# Editing a nanobody against YbjQ

A glutamate sits between lysines on one helix of YbjQ, a UPF0145 protein from Salmonella enteritidis PT4. Its negative charge stands out in a site that also offers phenylalanines and strands rich in nonpolar side chains.

Target sequence: MQFSTTPTLEGQSIVEYCGVVTGEAILGANIFRDFFAGIRDIVGGRSGAYEKELRKAREIAFQELGEQAKALGADAVVGIDIDYETVGKDGSMLMVSVSGTAVKTRR

Starting nanobody: QVQLVESGGGLVQAGGSLRLSCAASGFTVSYYIMGWYRQAPGKQRELVAAISLAEDTGYADFVEGRFTISRGNAKNTVYLQMNSLSVEDTAVYYCATAVVSRGRKPEKYWGQGTQVTVSS

Folding the sequences together gives this model.
Amino acid sequence: MQFSTTPTLEGQSIVEYCGVVTGEAILGANIFRDFFAGIRDIVGGRSGAYEKELRKAREIAFQELGEQAKALGADAVVGIDIDYETVGKDGSMLMVSVSGTAVKTRR
Amino acid sequence: QVQLVESGGGLVQAGGSLRLSCAASGFTVSYYIMGWYRQAPGKQRELVAAISLAEDTGYADFVEGRFTISRGNAKNTVYLQMNSLSVEDTAVYYCATAVVSRGRKPEKYWGQGTQVTVSS
């Protein structure tokens, strides 16, 4: 499955618009506070554990996006947008959302 | 429909071991933070262990290295390996997660629990 933020793909023609597809992942900060009291390296932007979790959340969101596109018979997802949003009480969780248009292409 | 079903509890002698399982349906366990909680009679439910999206694990202080949380992604199941059990570990154990629902509001889900009883 090919992903792009652009509306078109160089060297390929869009022959079918299969639909809008989405993916989301939640990074639950409350669970982190309860269990990762020993995450000593979040000090001053040192955030190896947090960055790893955020990258995994993005990966999961894109996996969900791709699964939806595959179910529609698409070859690619174009016009991808990535959003980050704080959610939950007191803004204690981070959500990663991705969206795009699933398409069939021809070279 | 999101559903969590715990199993593997039972009666065990002090010093013994149990492996708890949490079979999930309606969502993929590797996409969510998963946790184990416990509740003894007359006490509040307390967090025991959790596993993050990136597979990092965390444990309550009372675990003292005796328990291990893991995921079996092929079986869509979360495990809690419990070793060196003591009478203080007697409780109902619950599997839990927070799942994104329509409208982007996460909801916390619990199983029905499985009883662990440790005899001296």

All structures and binding outcomes here are computed, and none was measured in an experiment. Residues are numbered sequentially along each chain, without an antibody numbering scheme, which makes that glutamate target E53. Each trial edits the best binder so far, called the incumbent, and is compared with it. CDR1, CDR2 and CDR3 are the nanobody's variable loops.

## 1. What does G58I do in CDR2?

G58I is predicted to make no difference, and the starting design remains the incumbent. Neither version can be placed reliably on the target, so there are no contacts to compare.

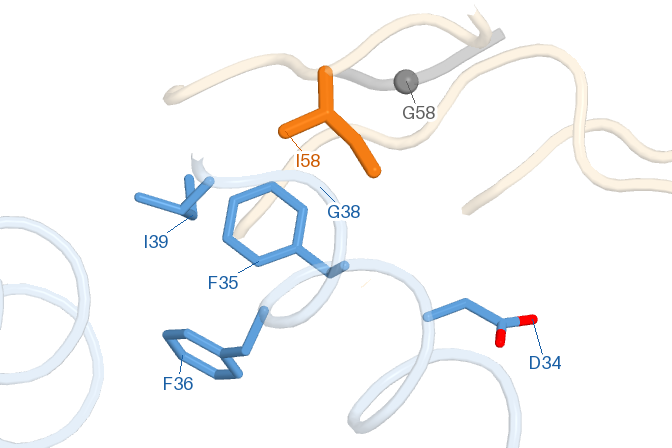
G58I is shown with target D34, F35, F36 and I39, with the old side chain gray, the new one orange and target residues blue. In every panel, a dashed line is a polar contact in that particular model; a bond that most other predictions lack is treated as absent in the text.

## 2. How does S30F fare in CDR1?

With S30F, predicted binding is just as poor, and the edit is dropped. Trading a small hydroxyl for an aromatic ring still leaves the binder without a dependable orientation.

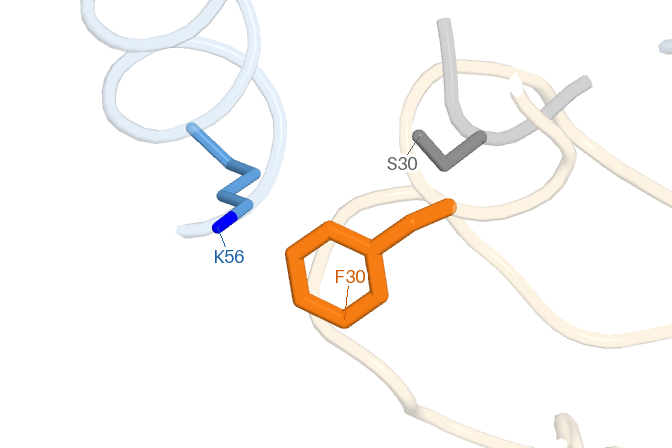
S30F is shown with target K56.

## 3. What follows from D56F in CDR2?

D56F is also predicted to be neutral and is not kept. Replacing the negative charge with a hydrophobic ring yields no well-defined complex.

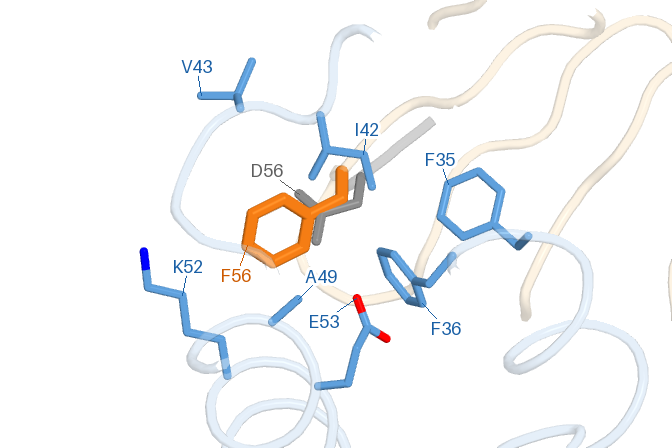
D56F is shown with target F35, F36, I42, K52 and E53.

## 4. What do Y31R and D56N do together?

The pair is predicted to be helpful, and this design becomes the incumbent. The binder now takes a definite position. In CDR1, its R31 rests against target I60 and forms a salt bridge with target E67. In CDR2, its N56 lies against target I42 and hydrogen-bonds to target E53.

Arginine suits an acidic stretch of helix, and asparagine can donate a hydrogen bond to a glutamate that aspartate would repel. Both explanations are plausible, but this trial cannot divide the credit.

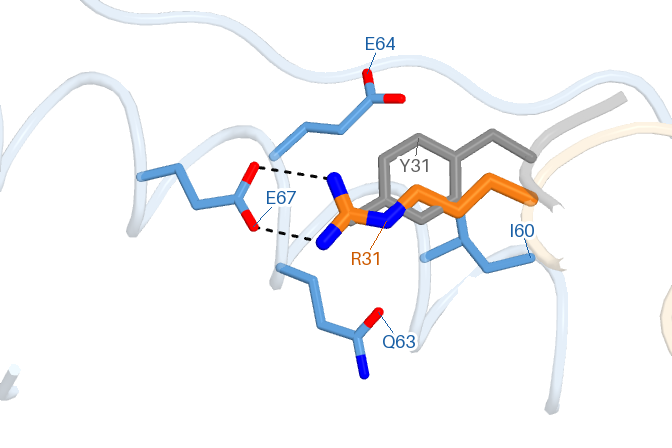
Y31R is shown with target I60, Q63, E64 and E67.

## 5. What happens with R31Y and A54S?

These edits are predicted to be very harmful, so the incumbent stands. Beforehand, binder R31 pairs with target E67, while binder A54 in CDR2 sits against target K52 and E53 and bonds to the latter through its backbone. Afterward, no reliable arrangement remains, even with binder N56 still present. Either the lost charge or the added hydroxyl could be responsible.

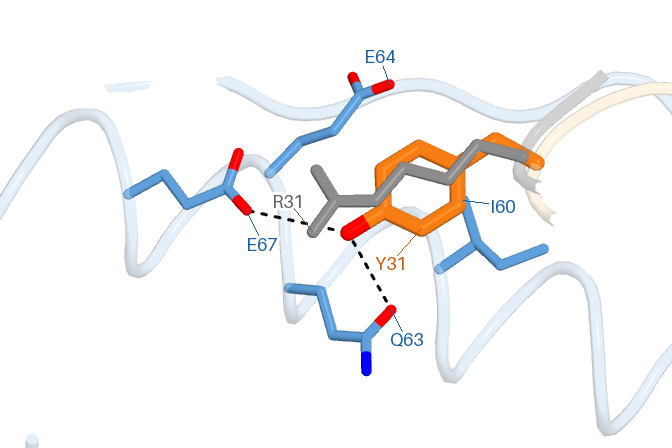
R31Y is shown with target I60, Q63, E64 and E67.

## 6. How does CDR2 respond to A50L, N56Y and G58I?

Together they are predicted to be harmless, but they bring no gain and are dropped. Binder A50 and G58 only graze the target, whereas L50 meets target I31, D34 and F35, and I58 meets target D34 and F35. Binder Y56 lies against target I39, A49 and K52, giving up the hydrogen bond to target E53.

The binder shifts, and its V100 leaves target M95. The added packing may simply offset these losses.

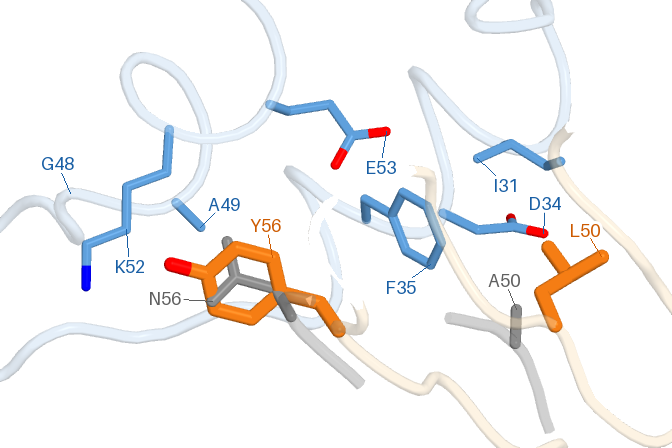
N56Y and A50L are shown with target I31, D34, F35, A49, K52 and E53.

## 7. What comes of A54R and Y59W in CDR2?

The design is predicted to bind far worse and is set aside. In the incumbent, binder A54 fits against target K52 and E53, and binder Y59 brushes target G38 and I39. The edited binder has no trustworthy placement. A long, positive arginine beside target K52 could crowd or repel it, though the tryptophan may also contribute.

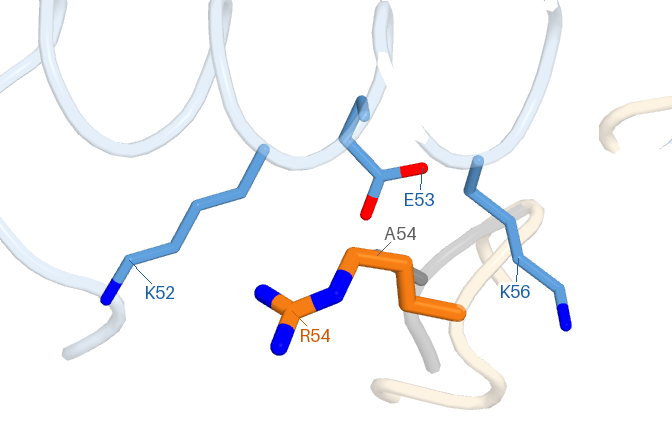
A54R is shown with target K52, E53 and K56.

## 8. What is the effect of A50L, G58A and K108L?

Predicted binding is about the same, and the incumbent stays. In CDR2, glancing contacts become fuller ones: binder L50 meets target F35, F36, G38 and I39, and binder A58 meets target G38 and I42. In CDR3, L108 reaches target F32 and F35, where lysine had no lasting partner.

The binder also moves, and its Y37 bonds to the backbone of target D34. The contacts do not explain why these additions bring no benefit.

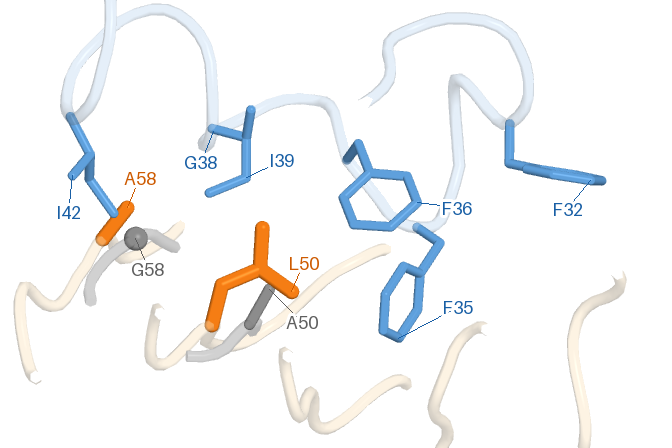
A50L and G58A are shown with target F35, F36, G38, I39 and I42.

## 9. How do V99T and K108I fare in CDR3?

This design is predicted to bind far better and becomes the incumbent. Neither original residue has a steady partner. Now binder T99 skims target I26 and M93, and binder I108 rests on target I31. The binder repositions, bringing its I33 onto target L27, its framework L47 onto target F32, and its framework Y37 into a hydrogen bond with the backbone of target I31.

Removing a charge near this nonpolar surface may help the binder settle. Yet leucine at 108 gives no gain alongside other edits in trial 8, so side-chain shape or the accompanying edits probably matter too.

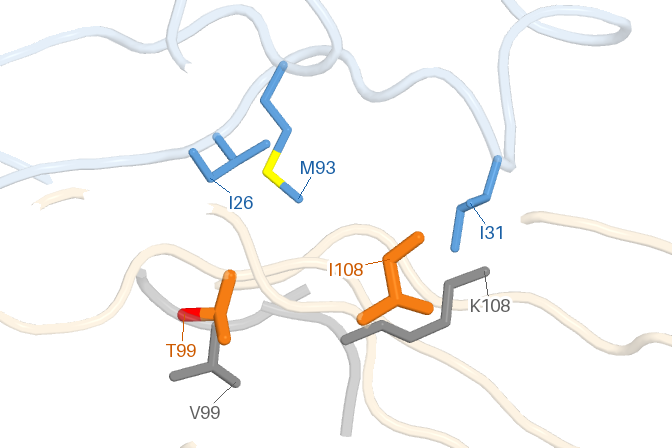
K108I and V99T are shown with target I26, I31 and M93.

## 10. What does A54N do in CDR2?

A54N is predicted to be harmful, so alanine stays. Asparagine keeps the backbone hydrogen bond to target E53 and the contact with target K52, but no longer nestles against E53. Binder L53 also loses target L27, although binder N56 gains target F35. This single edit suggests that a small methyl group fits against the helix better than a larger polar group.

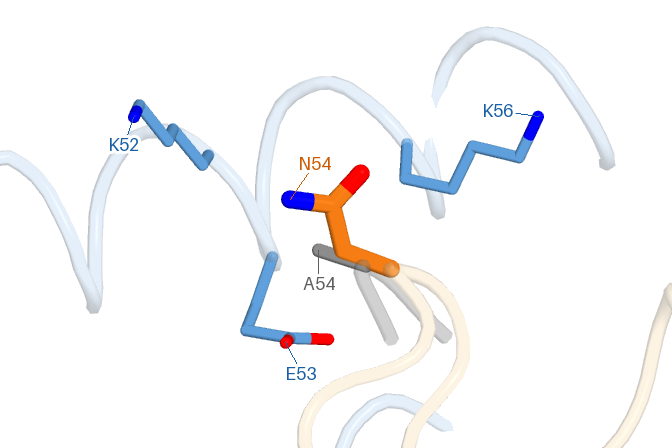
A54N is shown with target K52, E53 and K56.

## 11. What follows from V100L and K105Y in CDR3?

The pair is predicted to be harmless, with no advantage, and is not kept. Binder L100 extends valine's contacts with target I26 and M95 to target V87 and M93, while position 105 stays unengaged. Binder R102 gains a salt bridge to target E24, but binder A50, A98 and P106 lose target F35, M93 and V87, respectively. The gains and losses may cancel.

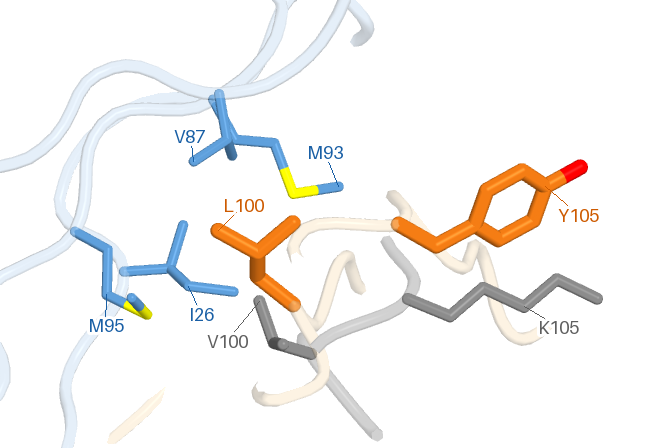
V100L and K105Y are shown with target I26, V87, M93 and M95.

## 12. What happens with G35F in CDR1 and S52V in CDR2?

The result is predicted to bind far worse, and both edits are discarded. Binder S52 lies against target F36 and hydrogen-bonds to target E53. Valine touches target F32, F35 and E53 but has no hydroxyl to make that bond. At binder position 35, a glycine that skims target F32 becomes a ring against target I31.

The binder shifts, its I33 leaves target G28 and F32, and its Y37 loses the bond to target I31. Added bulk, the missing hydroxyl or both could be the cause.

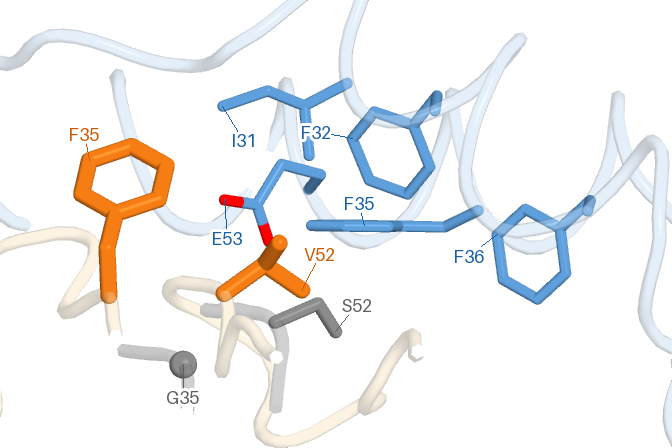
S52V and G35F are shown with target I31, F32, F35, F36 and E53.

## 13. How does CDR2 respond to A50W and I51V?

These edits are predicted to be neutral, leaving the incumbent in place. Binder W50 retains alanine's contacts with target F32 and F35 but not F36, and binder V51 loses a faint contact with target F36. Elsewhere, binder I33 gains target F35 and binder P106 loses target V87. Position 50 appears to tolerate bulk without clearly profiting from it.

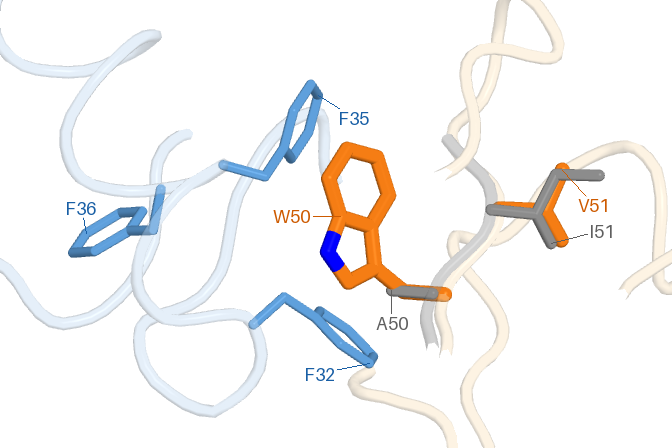
A50W and I51V are shown with target F32, F35 and F36.

## 14. What do R31Y and A54S do to the present incumbent?

The pair is again predicted to be harmful, though less severely than in trial 5, and is dropped. Binder Y31 stays on target I60 but exchanges the salt bridge with target E67 for a hydrogen bond to target Q63. Binder S54 keeps its backbone bond to target E53 and adds a side-chain bond, yet loses its packing there.

Binder N56 stops bonding to target E53, and binder I33 and L53 leave target L27. The new hydrogen bonds apparently do not repay what is lost.

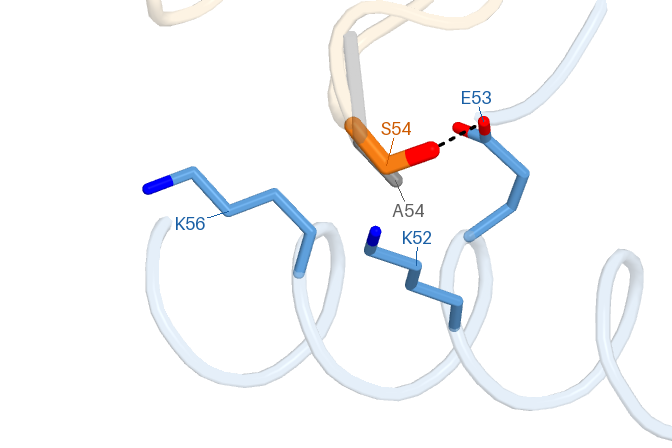
A54S is shown with target K52, E53 and K56.

## 15. What comes of N56S in CDR2 and I108L in CDR3?

Predicted binding hardly changes, and neither edit is kept. Binder S56 only brushes target F36 and E53, without asparagine's hydrogen bond, while binder L108 preserves the contact with target I31. Binder R102 gains polar links to target T22 and E24, as binder A50 and A98 lose target F35 and M93. The bond from position 56 therefore seems replaceable here.

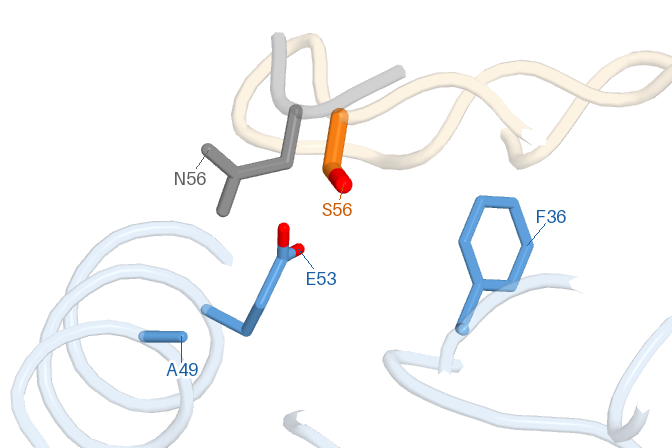
N56S is shown with target F36, A49 and E53.

## 16. What does V100L do alone in CDR3?

V100L is predicted to be slightly helpful and joins the incumbent. Valine touches target I26 and M95, while leucine here holds only M95, so the contacts do not explain the gain. Given the level result in trial 11, any preference for leucine looks small.

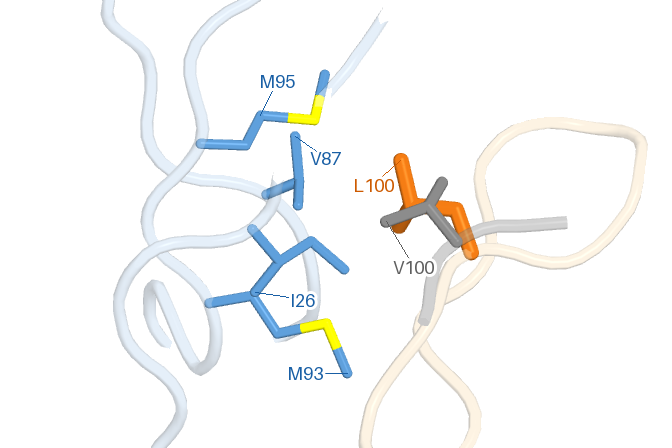
V100L is shown with target I26, V87, M93 and M95.

## 17. How do Y32N, E55G and K105Y fare together?

With an edit in each CDR, the design is predicted to bind slightly better and becomes the incumbent. Binder positions 32 and 105 have no steady partner before or after, and binder G55 just reaches target E53. Binder Y37, L100 and I108 gain packing with target I31, E24 and M93, respectively. Binder R104 loses a salt bridge to target E85, and binder P106 leaves target G88.

Removing a negative charge near target E53 may help, but no edit is isolated here.

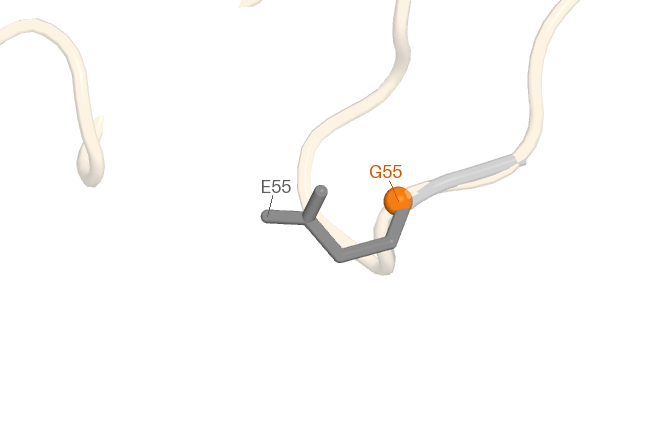
E55G is shown with no target residue close enough to be drawn.

## The overall best design

The design from trial 17 is the best: QVQLVESGGGLVQAGGSLRLSCAASGFTVSRNIMGWYRQAPGKQRELVAAISLAGNTGYADFVEGRFTISRGNAKNTVYLQMNSLSVEDTAVYYCATATLSRGRYPEIYWGQGTQVTVSS

It carries Y31R, Y32N, E55G, D56N, V99T, V100L, K105Y and K108I. It is predicted to bind far better than the start, with moderate confidence in the modelled interface.

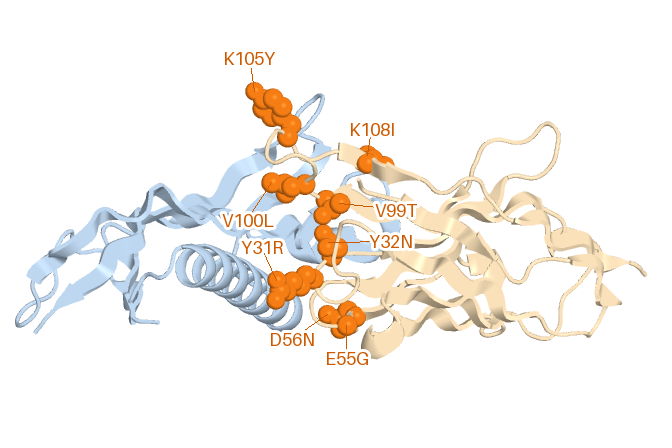
The final complex is shown with the target pale blue, the binder pale orange and the side chains that differ from the start as orange spheres.

## What this target wants from a binder

Around target E53, the predictions favor a compact CDR2 that donates hydrogen bonds, through the side chains of binder S52 and N56 and the backbones of binder L53 and A54. The L53 side chain also lies against target L27, K56, A57 and I60. Farther along the helix, they favor a long, positive side chain at binder position 31, where arginine pairs with target E64 and E67.

The rest of the modelled interface is mostly nonpolar. Binder I33, L47 and A50 cover the patch formed by target F32, F35 and F36, and binder Y37 bonds to the backbone of target I31. In CDR3, A98, L100, P106 and I108 together cover target I26, I31, V87, M93 and M95, with branched nonpolar side chains suiting binder positions 100 and 108.

The predictions argue against replacing binder A54 with a larger or polar residue, most directly asparagine. They also disfavor losing binder R31, or filling binder position 35 while removing the S52 hydroxyl, although that evidence comes from paired edits. Extra bulk at binder positions 50 and 58 brings no predicted gain in the combinations tried, even where it adds contacts.